# Side-chain changes in a minibinder against a *Tistrella mobilis* serralysin-domain protein

The target was the peptidase M10 serralysin C-terminal domain-containing protein from *Tistrella mobilis*.

Target sequence: MIGGSDRITDFNRSQGDKIDLHDLANLDDQAFTFIGGNAYSNTAGEVRIAAAAHSLMVYADLDGDGRSDISIAVMGVSTLTASDFIF

Starting binder sequence: PYHMDINAFPDDDIYYVNVGLQGNSKDDIREGIEDAKKLIFDASGDKEAAEKIKKAAEEKLKKLAENEKNPVVVVEAEVSKETVEKIRNL

Predicted starting complex, target first:
């Protein structure tokens, strides 16, 4: 499958910005677990990242099937941690 | 099957293409790498960009164990503004 992702072009941690997946994906009732760069374990709600030098992808597997249901590109950022998200 | 995300963007007046590939196995990612190269070349005519993305993705994929489940590879390449503009129409 080939597609574009949602994009965040102005993320600024020093301004207190946070990534809220509930807002971005219009979710009401989802528990999330940040797993960093680790592979999905087929547990619902896993949030992972994969980074390049000037951009990264945020992926989330809502139902635990090992396939991302959410894909967000964060431009101009080379790393994120759990504290950058609102769960 | 693989899933591909492709994004073209400026950062500090330098232009980049980001490609994210997800699959169930490394074989899915190998398929995605070839398709990413073809898609970039078909869209932009920029053979250098297509080859850069393929090489970068292959290098990252090599580091994963062959039985890695749910692998992901995310790479980027510096490209021209013209290439970014052509890819954004995908």
């Amino acid at each position: 499958m080939i597609g574009g992702s949602d994009r965040i072009t102005d993320f600024n941690r020093s301004q207190g910005d946070k990534i809220d997946l509930h807002d971005l994906a219009n979710l009401d009732d989802q528990a999330f677990t940040f797993i960093g760069g680790n592979a999905y374990s087929n547990t619902a709600g896993e949030v992972r990242i994969a980074a390049a030098a000037h951009s990264l992808m945020v992926y989330a597997d809502l139902d635990g099937d090992g396939r991302s249901d959410i894909s967000i590109a964060v431009m101009g950022v080379s790393t994120l941690t759990a504290s950058d998200f609102i769960f | 099957p693989y899933h591909m995300d492709i994004n073209a963007f400026p950062d500090d007046d330098i232009y980049y293409v980001n490609v994210g590939l997800q699959g169930n196995s490394k074989d899915d990612i190998r398929e995605g790498i070839e398709d990413a190269k073809k898609l970039i070349f078909d869209a932009s005519g920029d053979k250098e960009a297509a080859e850069k993305i393929k090489k970068a993705a292959e290098e990252k994929l090599k580091k994963l164990a062959e039985n890695e489940k749910n692998p992901v590879v995310v790479v980027e390449a510096e490209v021209s503004k013209e290439t970014v503009e052509k890819i954004r129409n995908l």

All structures and outcomes reported here are model predictions, not experimental results.

## D5A/E76L

The D5A/E76L variant was predicted to lose much of the starting design's affinity and could not be placed reliably on the target. Binder Asp5 had rested against target Ser5 and Met57, while binder Glu76 had hydrogen-bonded to the target's Ala53–Ser55 backbone and its His54 and Ser55 side chains. Leucine cannot reproduce those bonds, a plausible cost, although either change could have been responsible.

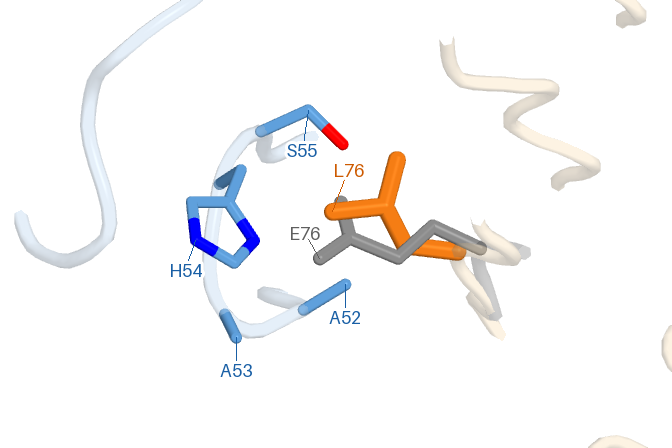
E76L overlaid on the earlier pose, with the old side chain in gray, the new one in orange and target Ala52, Ala53, His54 and Ser55 in blue. Dashes in these pictures mark polar contacts in a single prediction; a bond that most other predictions lack is treated as absent in the text.

## Y16L/N18Q

With Y16L/N18Q, predicted affinity roughly held, and the starting design remained the current lead. On the binder's second strand, Tyr16 had hydrogen-bonded to target His54, whereas Leu16 lay against target Met75. The longer Gln18 kept the bond to target Ser55 and also reached Met57 and the Leu56 backbone. Gains and losses may have balanced.

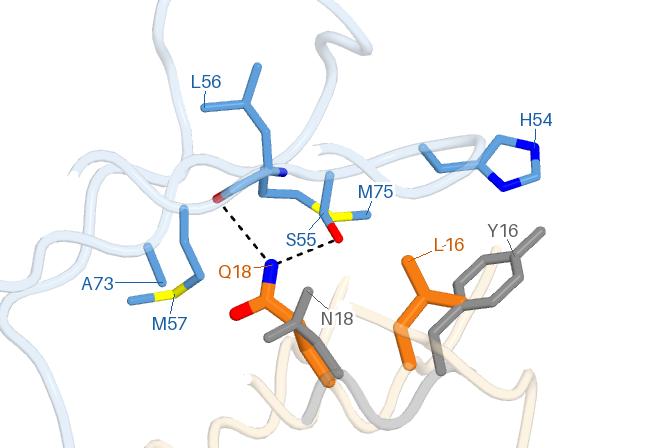
Y16L and N18Q with target His54, Ser55, Leu56, Met57 and Met75.

## P1G/L39I

The modelled interaction of the P1G/L39I variant lost considerable strength against the current lead. Binder Leu39, in the first helix, had touched target Ile2, but the β-branched isoleucine found no lasting partner. Binder position 1 made no stable contact as either proline or glycine. Binder Glu76 also lost a hydrogen bond to target His54, yet these modest differences did not readily explain so large a drop.

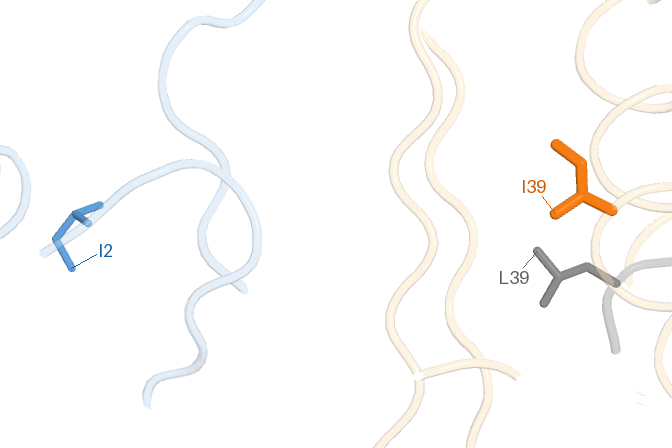
L39I with target Ile2.

## D5S/V74F

Taken as a pair, D5S/V74F appeared to disfavor predicted binding strongly, and no dependable complex emerged. Val74, on the binder's third strand, had sat against target Ala50 and Met57, where a phenyl ring may be too bulky. The shorter serine at binder position 5 could also have given up contact with the same methionine.

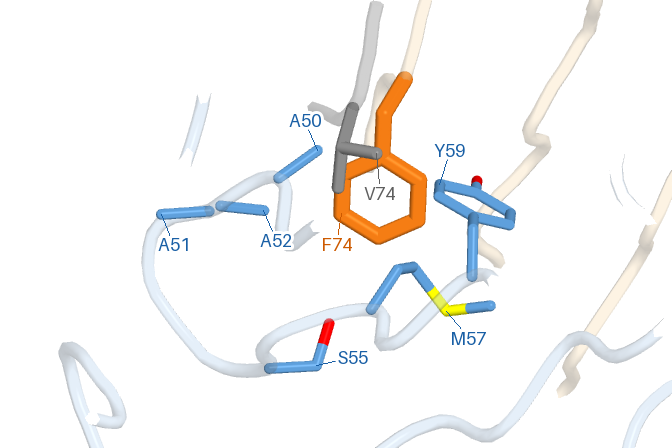
V74F with target Ala50, Ala52, Met57 and Tyr59.

## V74D/E76Q

By the model's reckoning, the V74D/E76Q variant was a much weaker binder than the current lead, and it adopted a different pose. Binder Asp74 formed a salt bridge with target Arg48, while binder Gln76 touched only target Ala52 and made none of the glutamate's hydrogen bonds. The new ion pair apparently could not offset losing that network, placing a charge on a nonpolar patch, or both.

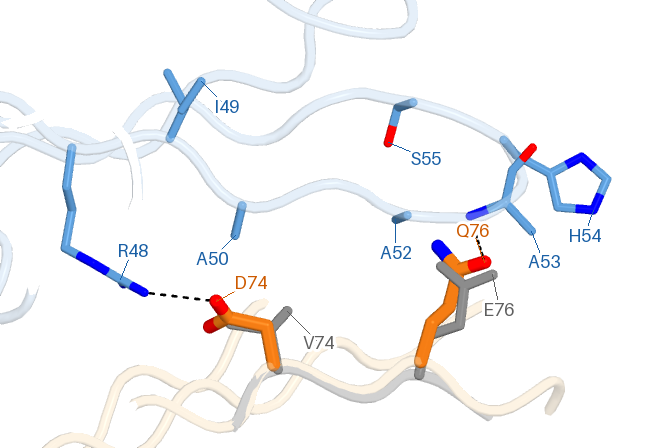
V74D and E76Q with target Arg48, Ala50 and Ala52–Ser55, with the old binder overlaid on the new pose.

## D5F/L21M

In this model, D5F/L21M appeared to leave the binder far worse at binding the target. Binder Phe5 contacted target Gly3, Tyr59, Ser68 and Ser71 in place of Ser5 and Met57. Binder Met21 lost the leucine's marginal contact with target Tyr59, and neighboring Gln22 also parted from that tyrosine. The new ring may have competed for the space that Gln22 used.

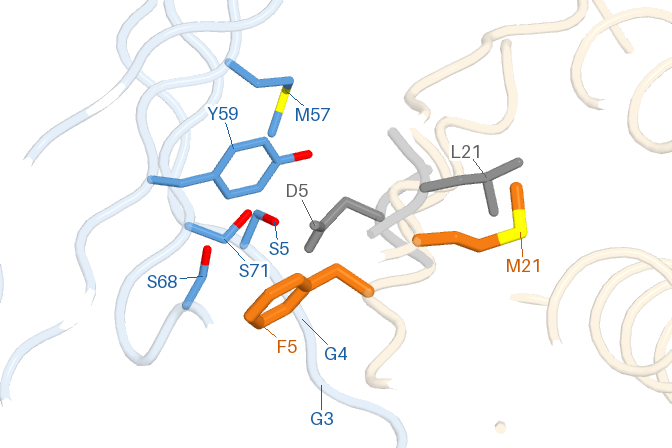
D5F and L21M with target Gly3, Ser5, Met57, Tyr59, Ser68 and Ser71.

## N7I/F9M

The N7I/F9M variant was predicted to lose affinity for the target. On the binder's first strand, Asn7 had hydrogen-bonded to target Ser5 and touched Arg7 and Met75; isoleucine instead met target Met57 and Ala73. Binder Met9 retained the phenylalanine's partners, target Ser55 and Met75. The missing hydrogen bond, or the exchange of a rigid ring for a flexible chain, could account for the decline.

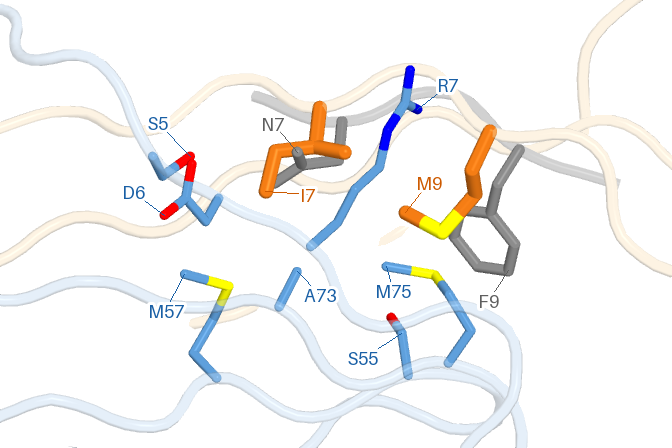
N7I and F9M with target Ser5, Arg7, Ser55, Met57, Ala73 and Met75.

## A8G/Q22F

As a result of A8G/Q22F, computed affinity decreased. Binder Phe22 lay against target Tyr40, Tyr59 and Ser68 but could not keep the glutamine's hydrogen bond to Ser68. Binder Gly8 lost a glancing contact with target Arg7 and may have loosened the first strand. The binder also shifted, separating its Asp5 from target Met57 and its Phe9 from target Ser55.

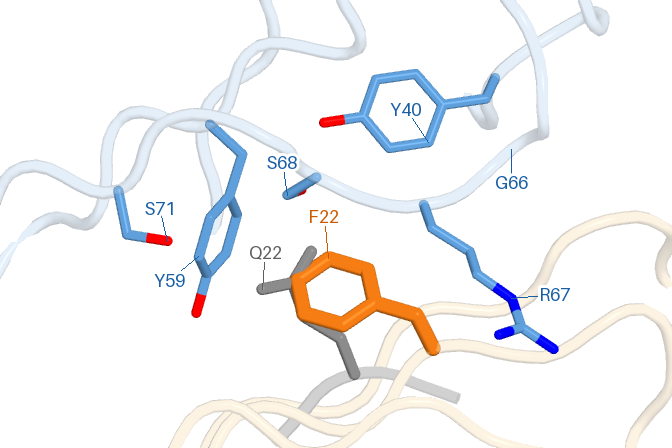
Q22F with target Tyr40, Tyr59 and Ser68.

## N7D/N70I

The predicted interaction of the N7D/N70I variant was far weaker than that of the current lead, with no well-defined binding position. Binder Asn70, in a loop, had hydrogen-bonded to target Asn42 and the Tyr40 backbone, which an isoleucine side chain cannot do. Binder Asp7 replaced an amide near target Ser5 with a charge. Either loss of an amide could have mattered.

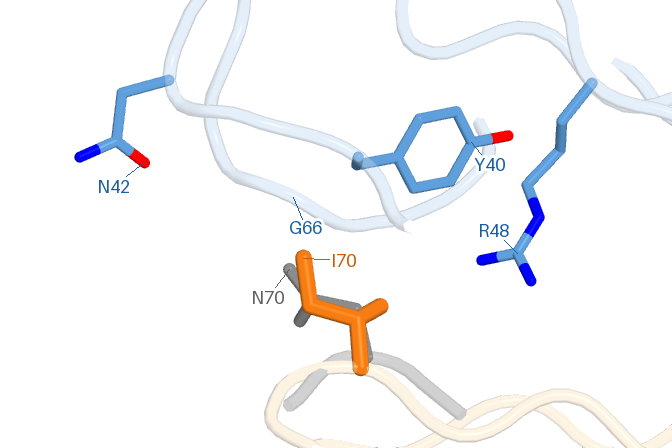
N70I with target Tyr40, Asn42, Arg48 and Gly66.

## Y16G/N70Y

Taken together, Y16G/N70Y appeared to favor binding in the model, and this variant became the current lead. Binder Tyr70 nestled against target Tyr40, Asn42 and Gly66. It gave up the bond to the Tyr40 backbone but preserved the bond to Asn42 and that from its own backbone to target Arg48. Binder Gly16 no longer reached target His54, while the backbone of binder Ala8 gained a hydrogen bond to target Arg7. Tyrosine plausibly suited position 70 by offering a broad surface while remaining able to hydrogen-bond, although its effect was not separated from that of Y16G.

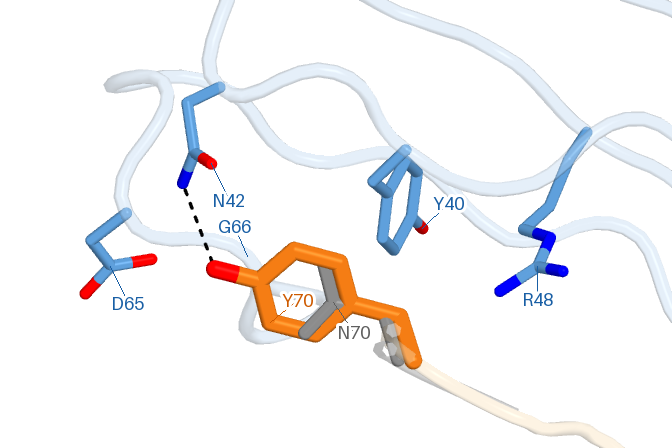
N70Y with target Tyr40, Asn42, Arg48, Asp65 and Gly66.

## N18F/V72I

The model judged the N18F/V72I variant a weaker binder than the new lead. Binder Phe18 traded a hydrogen bond to target Ser55 for packing against Ala52, Ser55, Leu56 and Met57. Binder Glu76 lost its bonds to that serine as well, suggesting that the ring disturbed the polar network. Binder Ile72 kept the valine's partners, target Arg48, Ala50 and Tyr59.

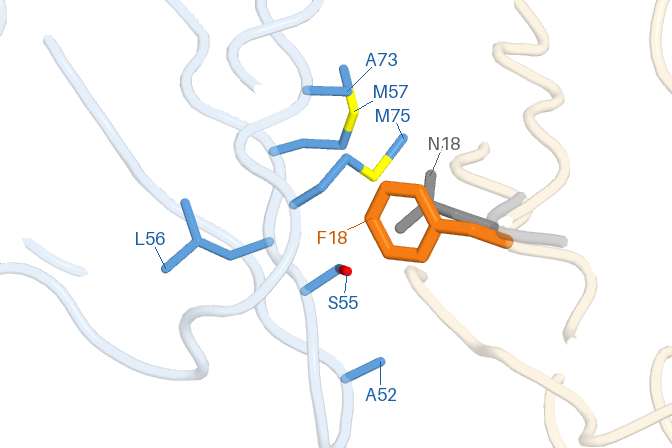
N18F with target Ala52, Ser55, Leu56 and Met57.

## M4F/K60F

In this model, M4F/K60F left the binder much worse at binding, and its placement became uncertain. Binder Met4 had paired through its backbone with target Met1 and Gly3 and leaned on Ile2. Lys60, in the binder's second helix, had hydrogen-bonded to the backbone of target Ala51. Phenylalanine lacks that donor, and a ring at position 4 may also have strained the backbone pairing.

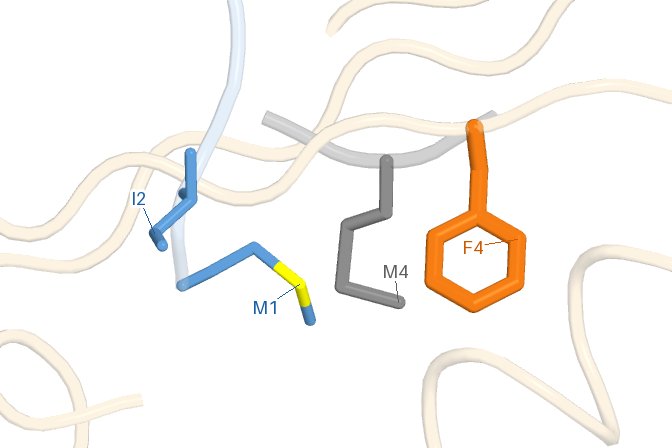
M4F with target Met1 and Ile2.

## D5E/F9M

The D5E/F9M variant was expected to lose a great deal of affinity and gave no trustworthy bound structure. In the current lead, binder Asp5 hydrogen-bonded to target Ser5 and touched Met57, and binder Phe9 contacted target Met75. Glutamate preserves the charge, so its extra length may have fitted poorly. However, F9M had already appeared in a weaker variant and could have contributed.

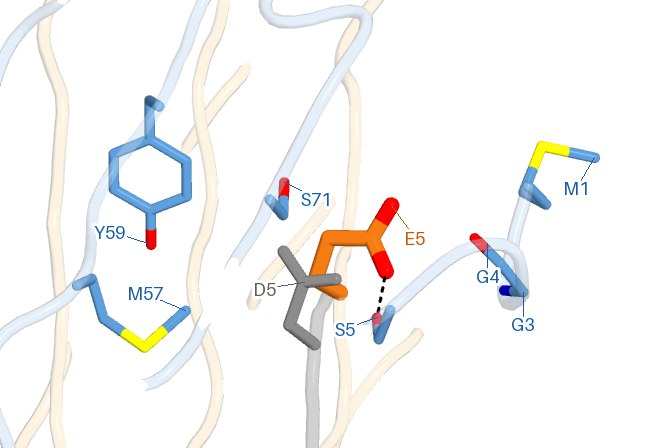
D5E with target Gly3, Ser5, Met57, Tyr59 and Ser71.

## N7D/K60L

As a result of N7D/K60L, predicted affinity fell sharply. Binder Asp7 gained a salt bridge with target Arg7 but lost the asparagine's hydrogen bonds to target Ser5 and its contacts with Ala73 and Met75. Binder Leu60 could not bond to the backbone of target Ala51, and binder Val72 drew away from target Ala50. Charge pairing again seemed a poor exchange for established hydrogen bonds.

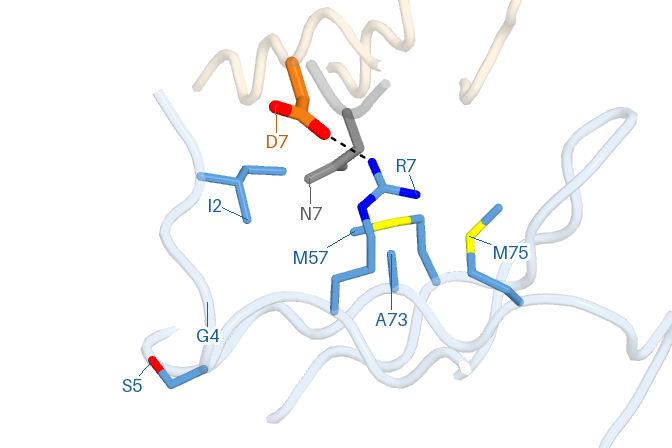
N7D with target Ser5, Arg7, Ala73 and Met75.

## V72A/E76L

The computed interaction of the V72A/E76L variant lost much of the current lead's strength, and no reliable pose was found. Alanine at binder position 72 was probably too small to span target Arg48, Ala50 and Tyr59 as valine had. Binder Leu76 again removed the carboxylate that had engaged target His54 and Ser55.

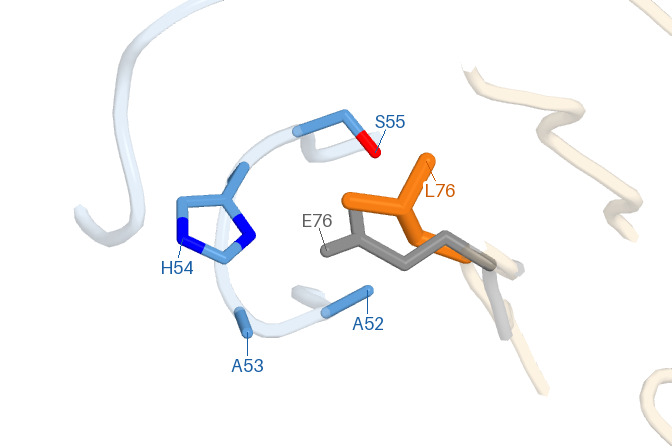
E76L overlaid on the earlier pose, with target Ala52, Ala53, His54 and Ser55.

## H3R/L90S

As a pair, H3R/L90S appeared to favor predicted binding, and both changes joined Y16G/N70Y in the current lead. Binder His3 had touched target Met1, whereas Arg3 lay along target Arg67 and hydrogen-bonded to the Ser68 backbone. Arginines can stack despite their like charges, which may explain why this proximity was tolerated. At the binder's C-terminus, Ser90 gave up a faint contact with target Gly3, and binder Met4 lost its backbone bonds to target Met1 and Gly3. The gain could not be assigned to either change alone.

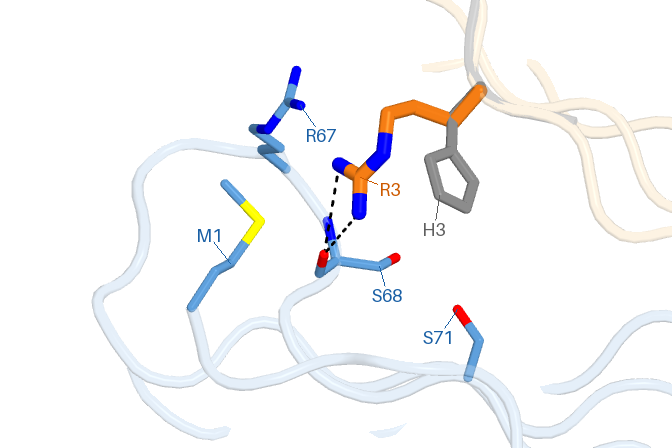
H3R with target Met1, Arg67, Ser68 and Ser71.

## F9T/V74L

By the model's reckoning, the F9T/V74L variant bound far more weakly than the current lead, and its position on the target was unresolved. Threonine probably covered less of target Ser55 and Met75 than binder Phe9 had. Leucine kept binder position 74 nonpolar, but its longer, differently branched side chain may have fitted poorly against target Ala50 and Met57.

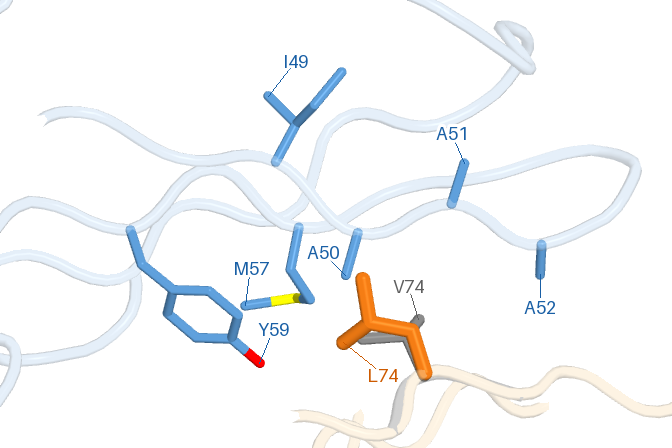
V74L overlaid on the earlier pose, with target Ala50, Ala52, Met57 and Tyr59.

## R3D/E76Q

In this model, R3D/E76Q appeared to leave the binder much worse at binding the target. The pose shifted, and neither new side chain held a stable contact. Binder Asp3, although opposite in charge to target Arg67, may have been too short to reach it. Binder Gln76 again failed to bond to target His54 and Ser55, suggesting that this site preferred a carboxylate to an amide of similar size.

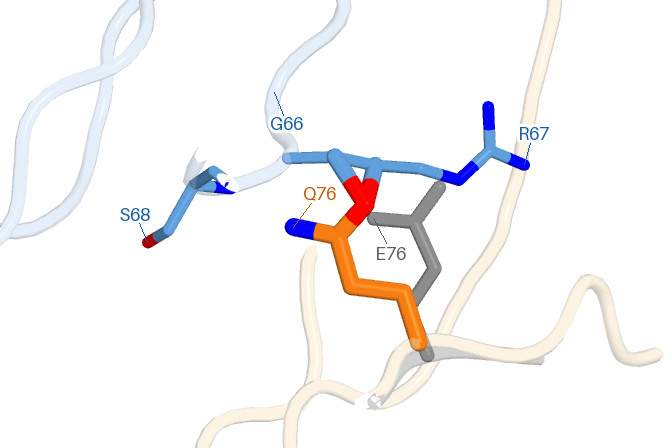
E76Q with target Gly66, Arg67 and Ser68, with the old binder overlaid on the new pose.

## F9L/K60A

The F9L/K60A variant was predicted to suffer a large loss of affinity. Binder Leu9 still touched target Met75 but no longer Ser55, and binder Ala60 lost the bond to the backbone of target Ala51. As in the K60L variant, binder Asp5 parted from target Met57 and binder Val72 from target Ala50, hinting that the lysine helped seat the binder's sheet.

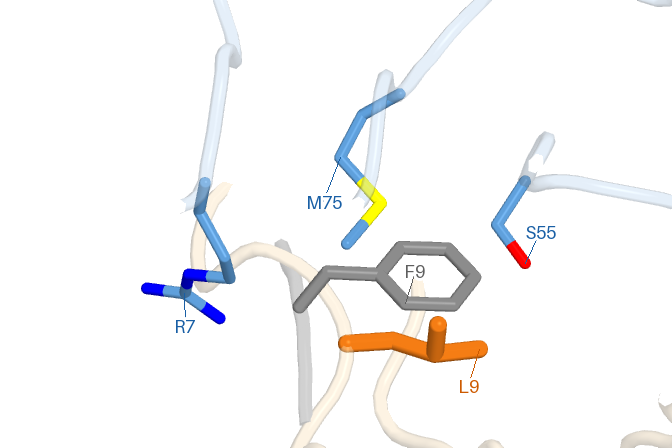
F9L with target Arg7, Ser55 and Met75.

## H3R/Y16G/N70Y/L90S and the target's preferences

The best design carried H3R/Y16G/N70Y/L90S. It was predicted to bind better than the starting design, with a confidently modelled interface.

Final binder sequence: PYRMDINAFPDDDIYGVNVGLQGNSKDDIREGIEDAKKLIFDASGDKEAAEKIKKAAEEKLKKLAENEKYPVVVVEAEVSKETVEKIRNS

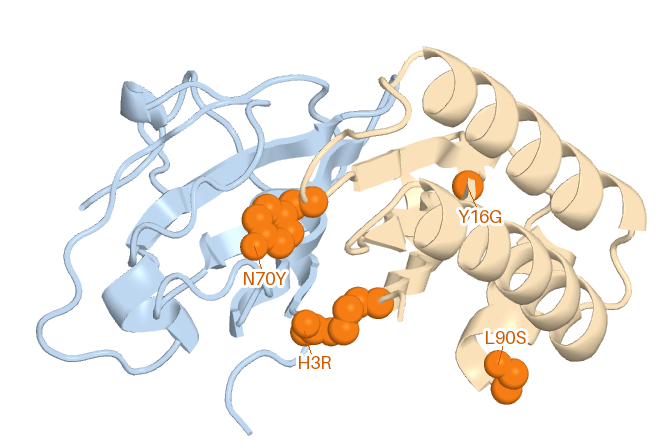
The final complex, with the target in pale blue, the binder in pale orange and side chains that differ from the start as orange spheres.

Because changes always came in pairs, the preferences at single positions remain inferences. The predictions favored compact nonpolar side chains at binder Val72 and Val74, facing target Arg48, Ala50, Met57 and Tyr59, and an aromatic ring at binder Phe9, beside target Met75. Around these they favored well-placed polar groups, most consistently binder Glu76 at target His54 and Ser55, binder Lys60 at the target Ala51 backbone, and the short binder Asp5 at target Ser5 and Met57. Every variant that replaced one of these three, or Val74, fared far worse.

Amides were preferred at binder positions 7, 18 and 22. The improved variants placed binder Tyr70 against target Tyr40 and Asn42, and binder Arg3 along target Arg67 and Ser68, while the binder's Tyr16 and Leu90 appeared dispensable. The predictions argued against resizing the two valines, replacing the key polar groups with purely hydrophobic side chains, and giving up existing hydrogen bonds for a new salt bridge.